# Side-chain replacements in a minibinder against a Colwelliaceae outer membrane protein

The target is an outer membrane beta-barrel protein from Colwelliaceae.

Target sequence: MLNIKVATLTSLLLTSFVVFAEQPSNSEDNSTQVALDKQWQVGIGTYALVLEPDDSDYDEDEFTGYNLSLTYGATDNVAIKASYYDTEHDDFSQLELSGCELQLLAGTGLASTGFKIYGSFGFYSESMEYDDIDEDFSGAQLGGGIGYNWEQVALDFTLSLRTTSDYEDFAEIDDISAATSSLNIAYRF

Starting binder sequence: DELEEKFFDFLEKNPDQKEPLLAIYLVFKKLIDYFDDGGSSLGKFVKKQMKFFFKFIAILNSQ

Backbone model:
């Protein structure tokens, strides 16, 4: 089952929350404080959305395309990410999904050079277009990411699981799993 | 193949980045195996993402 596999991997990626929660919250040392330089990242990348009914009698739907993202690292451990994606169904290119995401990132390495790993929680708002039919879907998503920040560029790989009640209502199917994945390259400034 | 060889060549030239970038590579490999075992189409997508990762490293290596 896709949702079990993605939930398992998402849970492993959320290990960064445990590391983040164990970090001291005391910031009294002003002589060794890390300077937050290049707190912004603007990036583009791949995007996939997979919708899989739990009932094996139904086929999964895969949408692929691209995303544009903007991330602000408030600290090395907390960031806010806004993104826009535009995808097409792999078999029916006239069936399009596009939308936006607003997510809180928590982890390590978000605003400094080197390795980064994080969990994510946020919301999506999405539109489906097919001929004269327009439908809107929204909900929450929970996921994680791993990446690397170079001096001027960054790379991120992400996986997320979405709430699905709007998808289930539209398709009139009781149990649908929804997962997303992306690989982004970003400019840091 | 050629991209993968260039990736490992970059790691040898940049030992301070080797362990984190190798960790990202191993994550790709593990995910591909995990999704392929379940027959998920995400496995094919992660393979494409790994190729883009290698292409990006090759660009860095050419500088």

All structures and binding effects described here, however plausible, are computed predictions and have not been measured.

## 1. I24F/L42I

Binder Ile24, in helix 2, rests on target Ile146 and Gly147, while Leu42, in helix 3, meets target Val50. Once I24F/L42I is adopted, the binder is predicted to bind much more tightly, and this variant becomes the working design. Phe24 keeps both contacts and adds target Leu155, Asp156 and Phe157, whereas Ile42 only grazes Val6 and Ala179. The ring plausibly covers more of the largely nonpolar strand surface, although the two replacements are not tested separately.

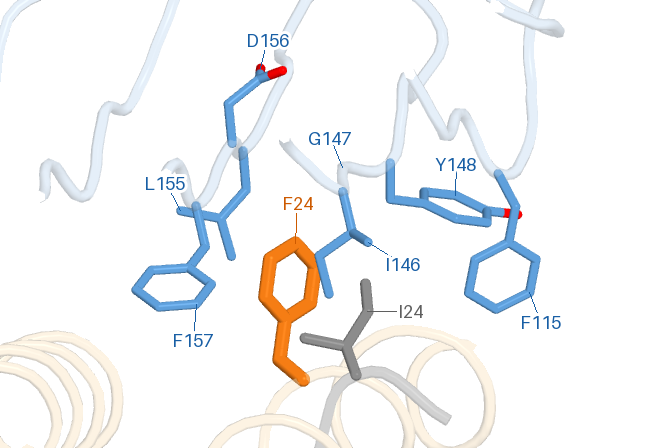
I24F near target Ile146, Gly147, Leu155 and Phe157, with the old side chain in gray, the new one in orange and target residues in blue. Here and below, any dashes link polar atoms that lie close in one sampled model; a bond that most other predictions lack is treated as absent in the text.

## 2. K44F

Binder Lys44, in helix 3, forms salt bridges with target Glu60 and Glu62. Variant K44F gives a predicted loss of affinity and is set aside. Phe44 only brushes Glu62, and binder Lys48 also loses its bridge to that residue. An uncharged ring is probably a poor partner for this acidic patch.

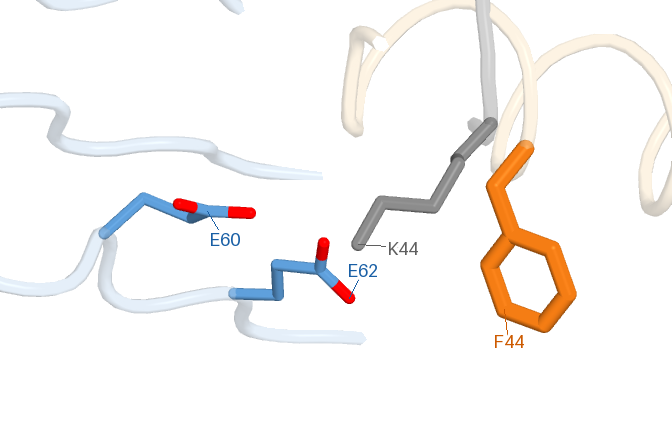
K44F with target Glu60 and Glu62.

## 3. F24N

Binder Phe24 lies across target Ile146, Gly147 and Leu155 to Phe157. Under F24N, the interface is expected to become much weaker, and Phe24 stays. No reliable bound arrangement emerges. A small polar amide presumably cannot replace the ring's hydrophobic surface.

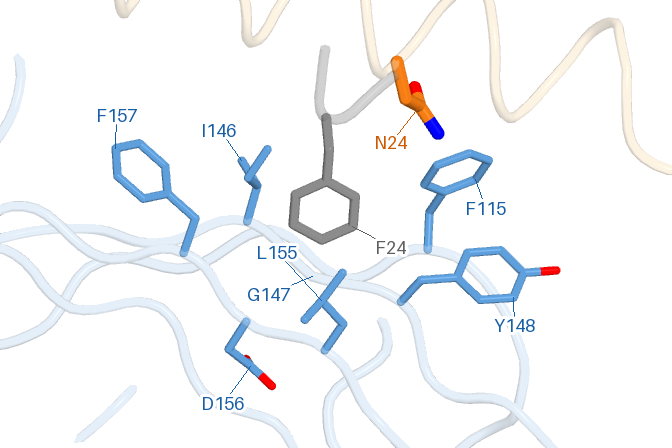
F24N, superimposed on the working design's pose, near target Ile146, Leu155 and Phe157.

## 4. D37E/F52L

Binder Asp37, in a loop, forms a salt bridge with target Lys5, and Phe52, in helix 3, contacts target Thr46 and Leu183. With D37E/F52L in place, the modelled binder holds the target far more loosely, so neither replacement is kept. Glu37 scarcely reaches Lys5, and Leu52 retains only Thr46. The lost bridge, the smaller side chain at 52, or both may be responsible.

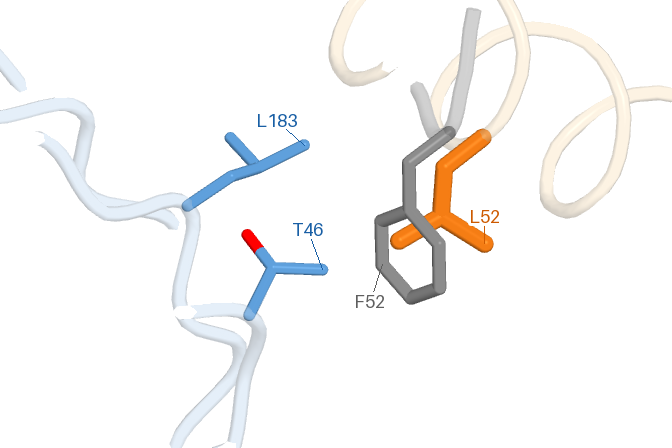
F52L with target Thr46 and Leu183.

## 5. F24Y

This replacement adds a hydroxyl to binder Phe24, whose neighbours include target Ile146, Leu155 and Phe157. Variant F24Y shows a large predicted loss of affinity and is dropped. The binder can no longer be placed with confidence. Aromaticity alone appears insufficient, perhaps because the hydroxyl crowds the site or lacks a hydrogen-bond partner.

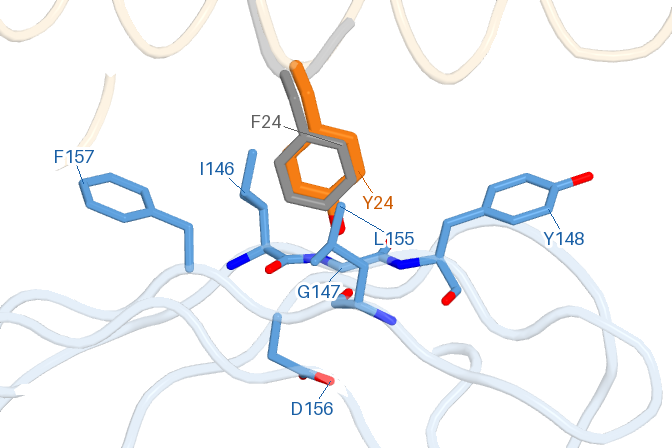
F24Y, superimposed on the working design's pose, near target Ile146, Leu155 and Phe157.

## 6. E19H/P20G

In binder helix 2, Glu19 touches target Phe115, and Pro20 sits against target Phe115, Tyr148 and Trp150. Under E19H/P20G, the computed interface becomes much weaker, and the working design stands. The bound position is uncertain. Glycine removes a ring that suits these aromatic neighbours and may loosen the helix, but His19 could also contribute.

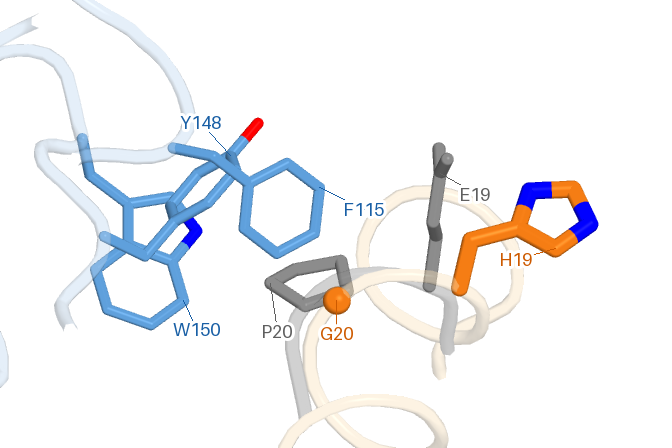
E19H/P20G, superimposed on the working design's pose, with target Phe115, Tyr148 and Trp150.

## 7. F52Y

Binder Phe52 contacts target Thr46 and Leu183. Once F52Y is introduced, the binder is predicted to bind about as before, and Phe52 is retained. Tyr52 keeps Thr46 and exchanges Leu183 for Thr64. The nearby threonines may make this site more tolerant of a hydroxyl than position 24.

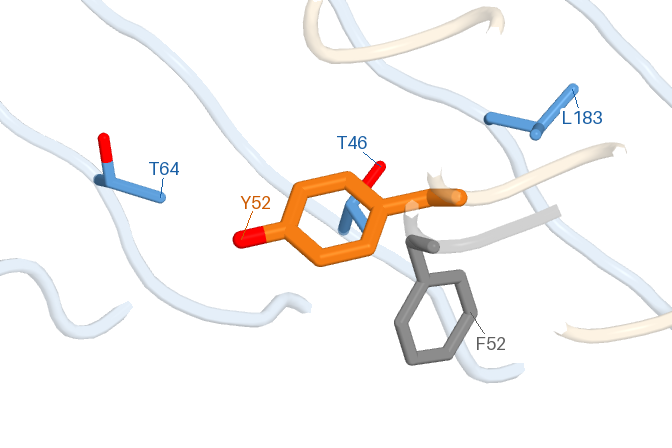
F52Y with target Thr46, Thr64 and Leu183.

## 8. Q17N/F24Y

In binder helix 2, Gln17 hydrogen-bonds to target Trp150, and Phe24 covers the patch around target Ile146 and Phe157. Variant Q17N/F24Y brings a large predicted drop in affinity and is not kept. No dependable binding geometry is found. Since F24Y alone behaves this way, little can be inferred about shortening Gln17.

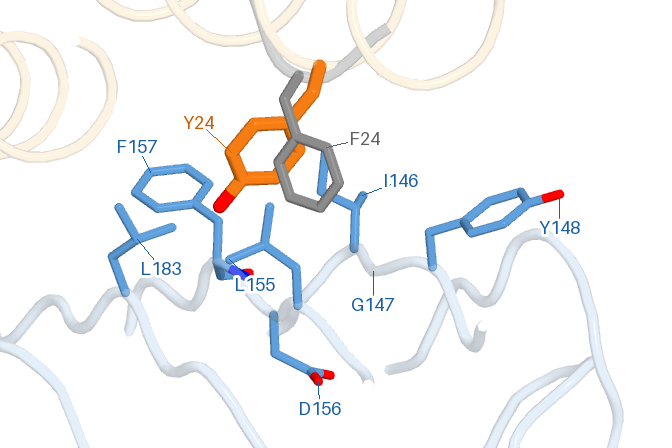
F24Y, superimposed on the working design's pose, near target Ile146, Tyr148, Leu155 and Phe157.

## 9. F45L

Binder Phe45, in helix 3, contacts target Ala48, Val50, Leu159 and Ala179 to Ser181. Under F45L, the interface is predicted to become much stronger, and the variant becomes the working design. Leu45 keeps Ala48, Val50, Ala179 and Thr180, adds Leu49 and makes a backbone hydrogen bond to Ser181. Binder Ile42 takes over the contact with target Leu159. The smaller, still hydrophobic side chain probably lets the helix settle better against the strands.

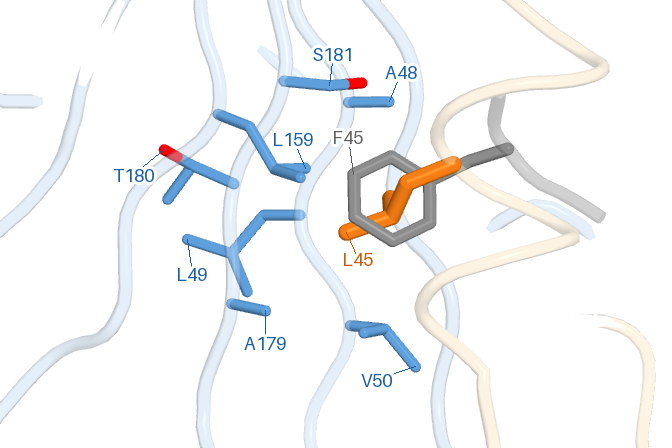
F45L with target Ala48, Leu49, Val50, Leu159 and Ala179 to Ser181.

## 10. P20D

Binder Pro20 nestles among target Phe115, Tyr148 and Trp150. Once P20D is introduced, the binder is expected to bind far more loosely, so proline stays. Asp20 loses Trp150, and binder Phe24, Lys44 and Leu45 also give up contacts. A carboxylate likely suits this aromatic cluster poorly. Together with step 6, this suggests a need for proline's rigid, nonpolar ring.

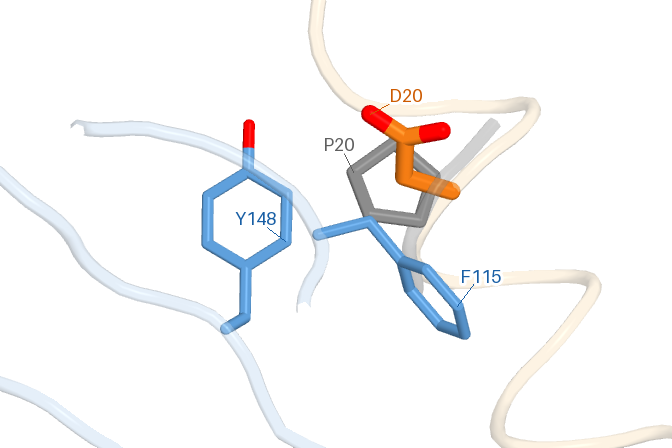
P20D with target Phe115 and Tyr148, the earlier binder superimposed on the new pose.

## 11. V27I/F28V

In binder helix 2, Val27 touches target Ile146, and Phe28 touches target Phe157. Variant V27I/F28V incurs a large predicted affinity loss and is discarded. Both new residues keep those partners, but binder Phe24 loses target Gly147 and Asp156, and Leu45 loses its backbone hydrogen bond. Redistributing bulk may shift how the helices sit, although neither replacement is isolated.

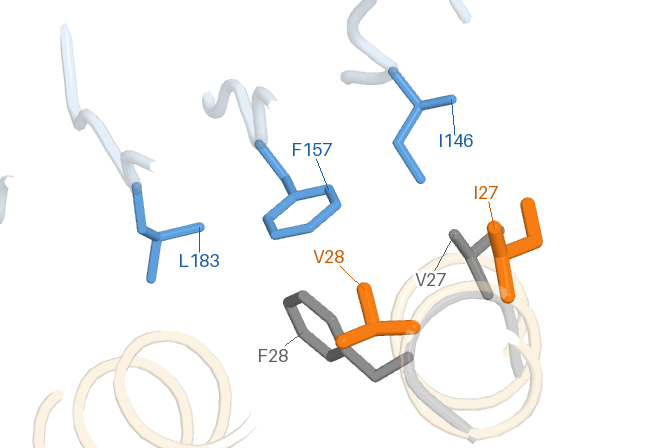
V27I/F28V with target Ile146, Phe157 and Leu183.

## 12. Q17F/G39S

Binder Gln17 leans on and hydrogen-bonds to target Trp150, while Gly39, in a binder loop, has no persistent target contact. Under Q17F/G39S, the modelled interface is neither appreciably stronger nor weaker, and the working design is unchanged. Phe17 lies against Trp150, Ser39 remains unengaged, and binder Pro20 and Leu21 lose target Phe115 and Trp150, respectively. Aromatic packing may offset these losses and the missing hydrogen bond.

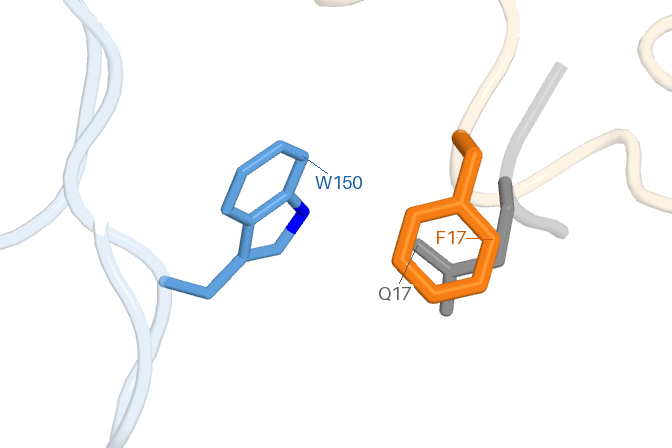
Q17F with target Trp150.

## 13. I42V/K48R

In binder helix 3, Ile42 touches target Leu159, while Lys48 forms salt bridges with target Glu62 and Asp90 and a hydrogen bond with Thr64. With I42V/K48R adopted, the binder is predicted to bind more loosely, so the pair is rejected. Both new residues preserve these interactions, and binder Leu45 trades its hydrogen bond to target Ser181 for simple packing. The contacts do not clearly explain the decline.

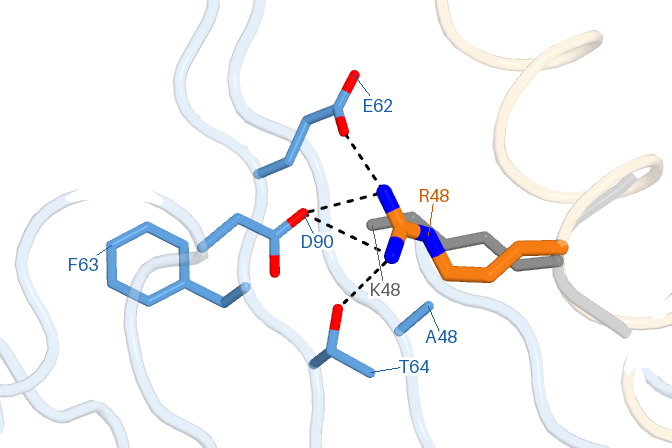
K48R with target Glu62, Thr64 and Asp90.

## 14. K48E/Q49N

Binder Lys48 pairs with target Glu62 and Asp90. Its neighbour Gln49 hydrogen-bonds to target Thr46 and Ser181 and lies along Phe157 and Ser181 to Leu183. Variant K48E/Q49N gives a large predicted loss of affinity and is not carried forward. Glu48 sits close to both acidic residues, while Asn49 keeps hydrogen bonds to Thr46 and Ser181 but packs only against Phe157. Charge repulsion is a likely cause, possibly compounded by the shorter amide.

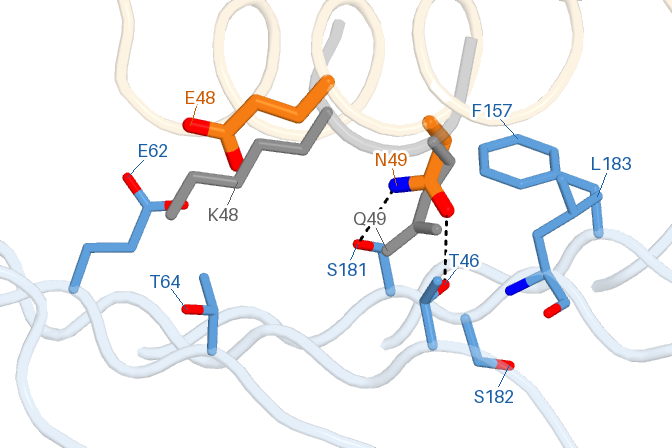
K48E/Q49N with target Thr46, Glu62, Thr64, Phe157 and Ser181 to Leu183.

## 15. F24S/Q49E

Binder Phe24 spans target Ile146, Leu155 and Phe157, and Gln49 hydrogen-bonds to target Thr46 and Ser181, including the latter's backbone. Under F24S/Q49E, the interface is expected to weaken greatly, and both original residues stay. The complex has no trustworthy geometry. Serine removes the hydrophobic ring and glutamate removes a hydrogen-bond donor. Given step 3, the former could be enough.

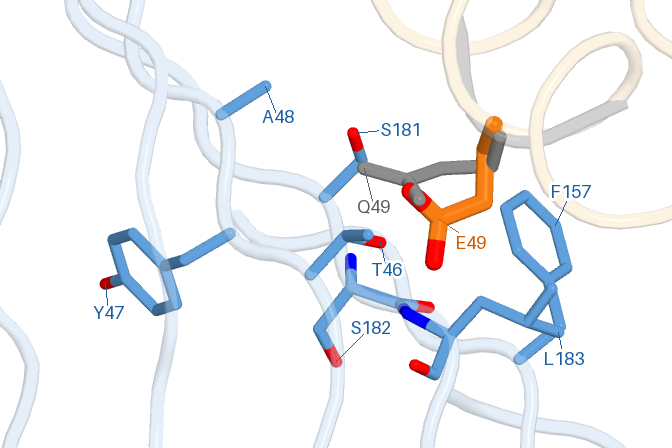
Q49E, superimposed on the working design's pose, near target Thr46, Phe157 and Ser181 to Leu183.

## 16. D37K

In the current working design, binder Asp37 no longer makes a lasting target contact. Once D37K is introduced, predicted binding is about as before, and Asp37 remains. Lys37 is likewise unengaged, though binder Tyr34 and Phe35 lose packing against target Lys5 and Leu9, respectively. Charge here seems to matter little now that the salt bridge of step 4 is absent.

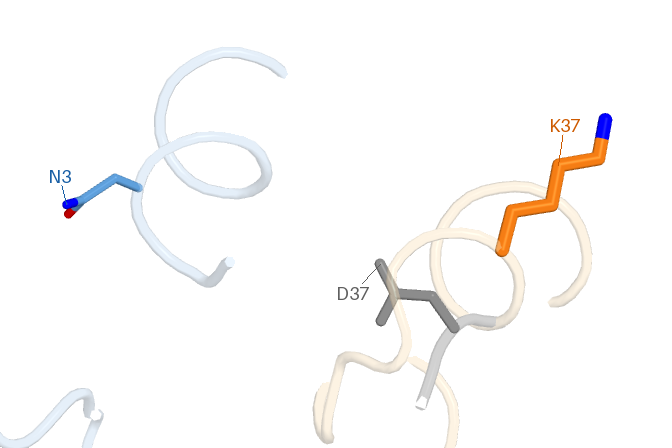
D37K with target Asn3.

## 17. L31V/L45E

Binder Leu31, in helix 2, touches target Phe157, and Leu45 sits among target Ala48 to Val50, Ala179 and Thr180. Variant L31V/L45E shows a large computed loss of affinity and is set aside. Its placement on the target is unresolved. Burying a carboxylate at the mostly nonpolar site of residue 45 is probably costly, though shortening Leu31 may contribute.

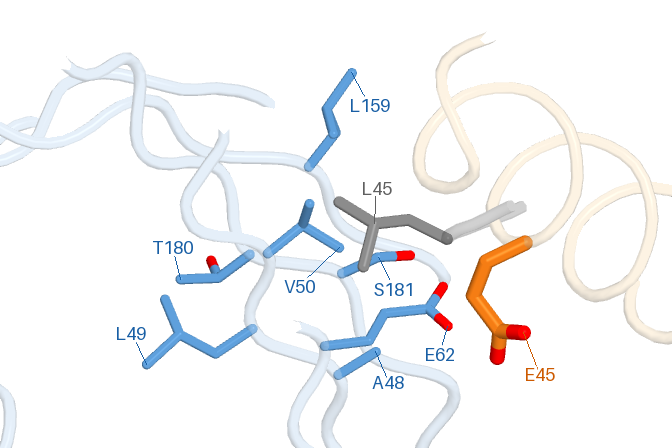
L45E near target Ala48, Leu49, Val50, Leu159, Thr180 and Ser181.

## 18. A23F

Binder Ala23, in helix 2, touches target Phe115. Under A23F, the interface is predicted to remain about as strong, and alanine is retained. Phe23 reaches both Phe115 and Ile146, but binder Pro20 loses target Phe115 and Leu21 loses Trp150. The added packing may simply displace existing contacts.

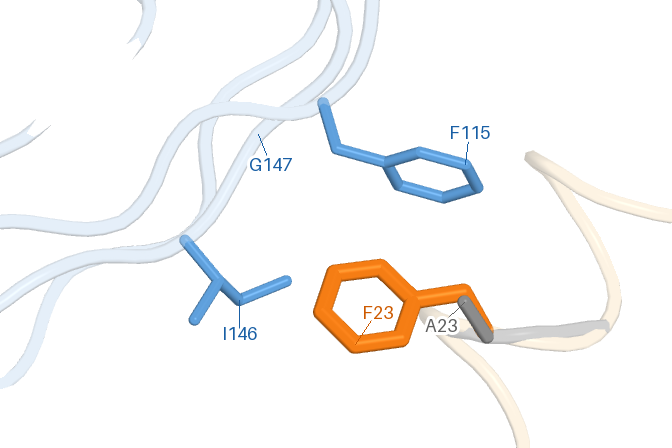
A23F with target Phe115, Ile146 and Gly147.

## Final design and target preferences

The best design overall is I24F/L42I/F45L, from steps 1 and 9. It is predicted to bind much more tightly than the starting design, with a confidently modelled interface.

Final binder sequence: DELEEKFFDFLEKNPDQKEPLLAFYLVFKKLIDYFDDGGSSIGKLVKKQMKFFFKFIAILNSQ

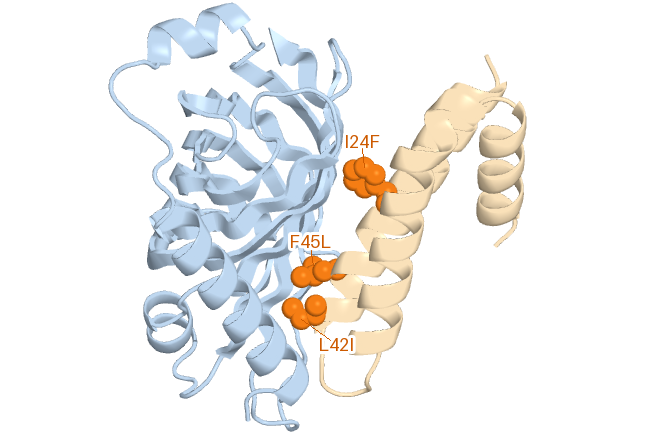
The final complex, with the target in pale blue, the binder in pale orange and side chains that differ from the start as orange spheres.

The predictions favor hydrophobic side chains matched in size to the barrel's strands. Binder position 24 prefers phenylalanine against target Ile146, Leu155 and Phe157, whereas position 45 prefers leucine to phenylalanine near target Ala48 to Val50. Proline at binder position 20 suits the aromatic cluster of target Phe115, Tyr148 and Trp150.

The favored polar contacts come from helix 3, with lysines at 44 and 48 facing target Glu60, Glu62 and Asp90, and Gln49 hydrogen-bonding to target Thr46 and Ser181. The evidence for 48 and 49, like that for keeping binder Val27, Phe28, Leu31 and Ile42, comes only from paired replacements. Binder positions 17, 23, 37, 39 and 52 accept certain alternatives without predicted gain.

The predictions disfavor polar groups at 24, even tyrosine's hydroxyl, as well as aspartate at 20 and an uncharged ring at 44. Acidic residues at 45 and 48 are probably also best avoided.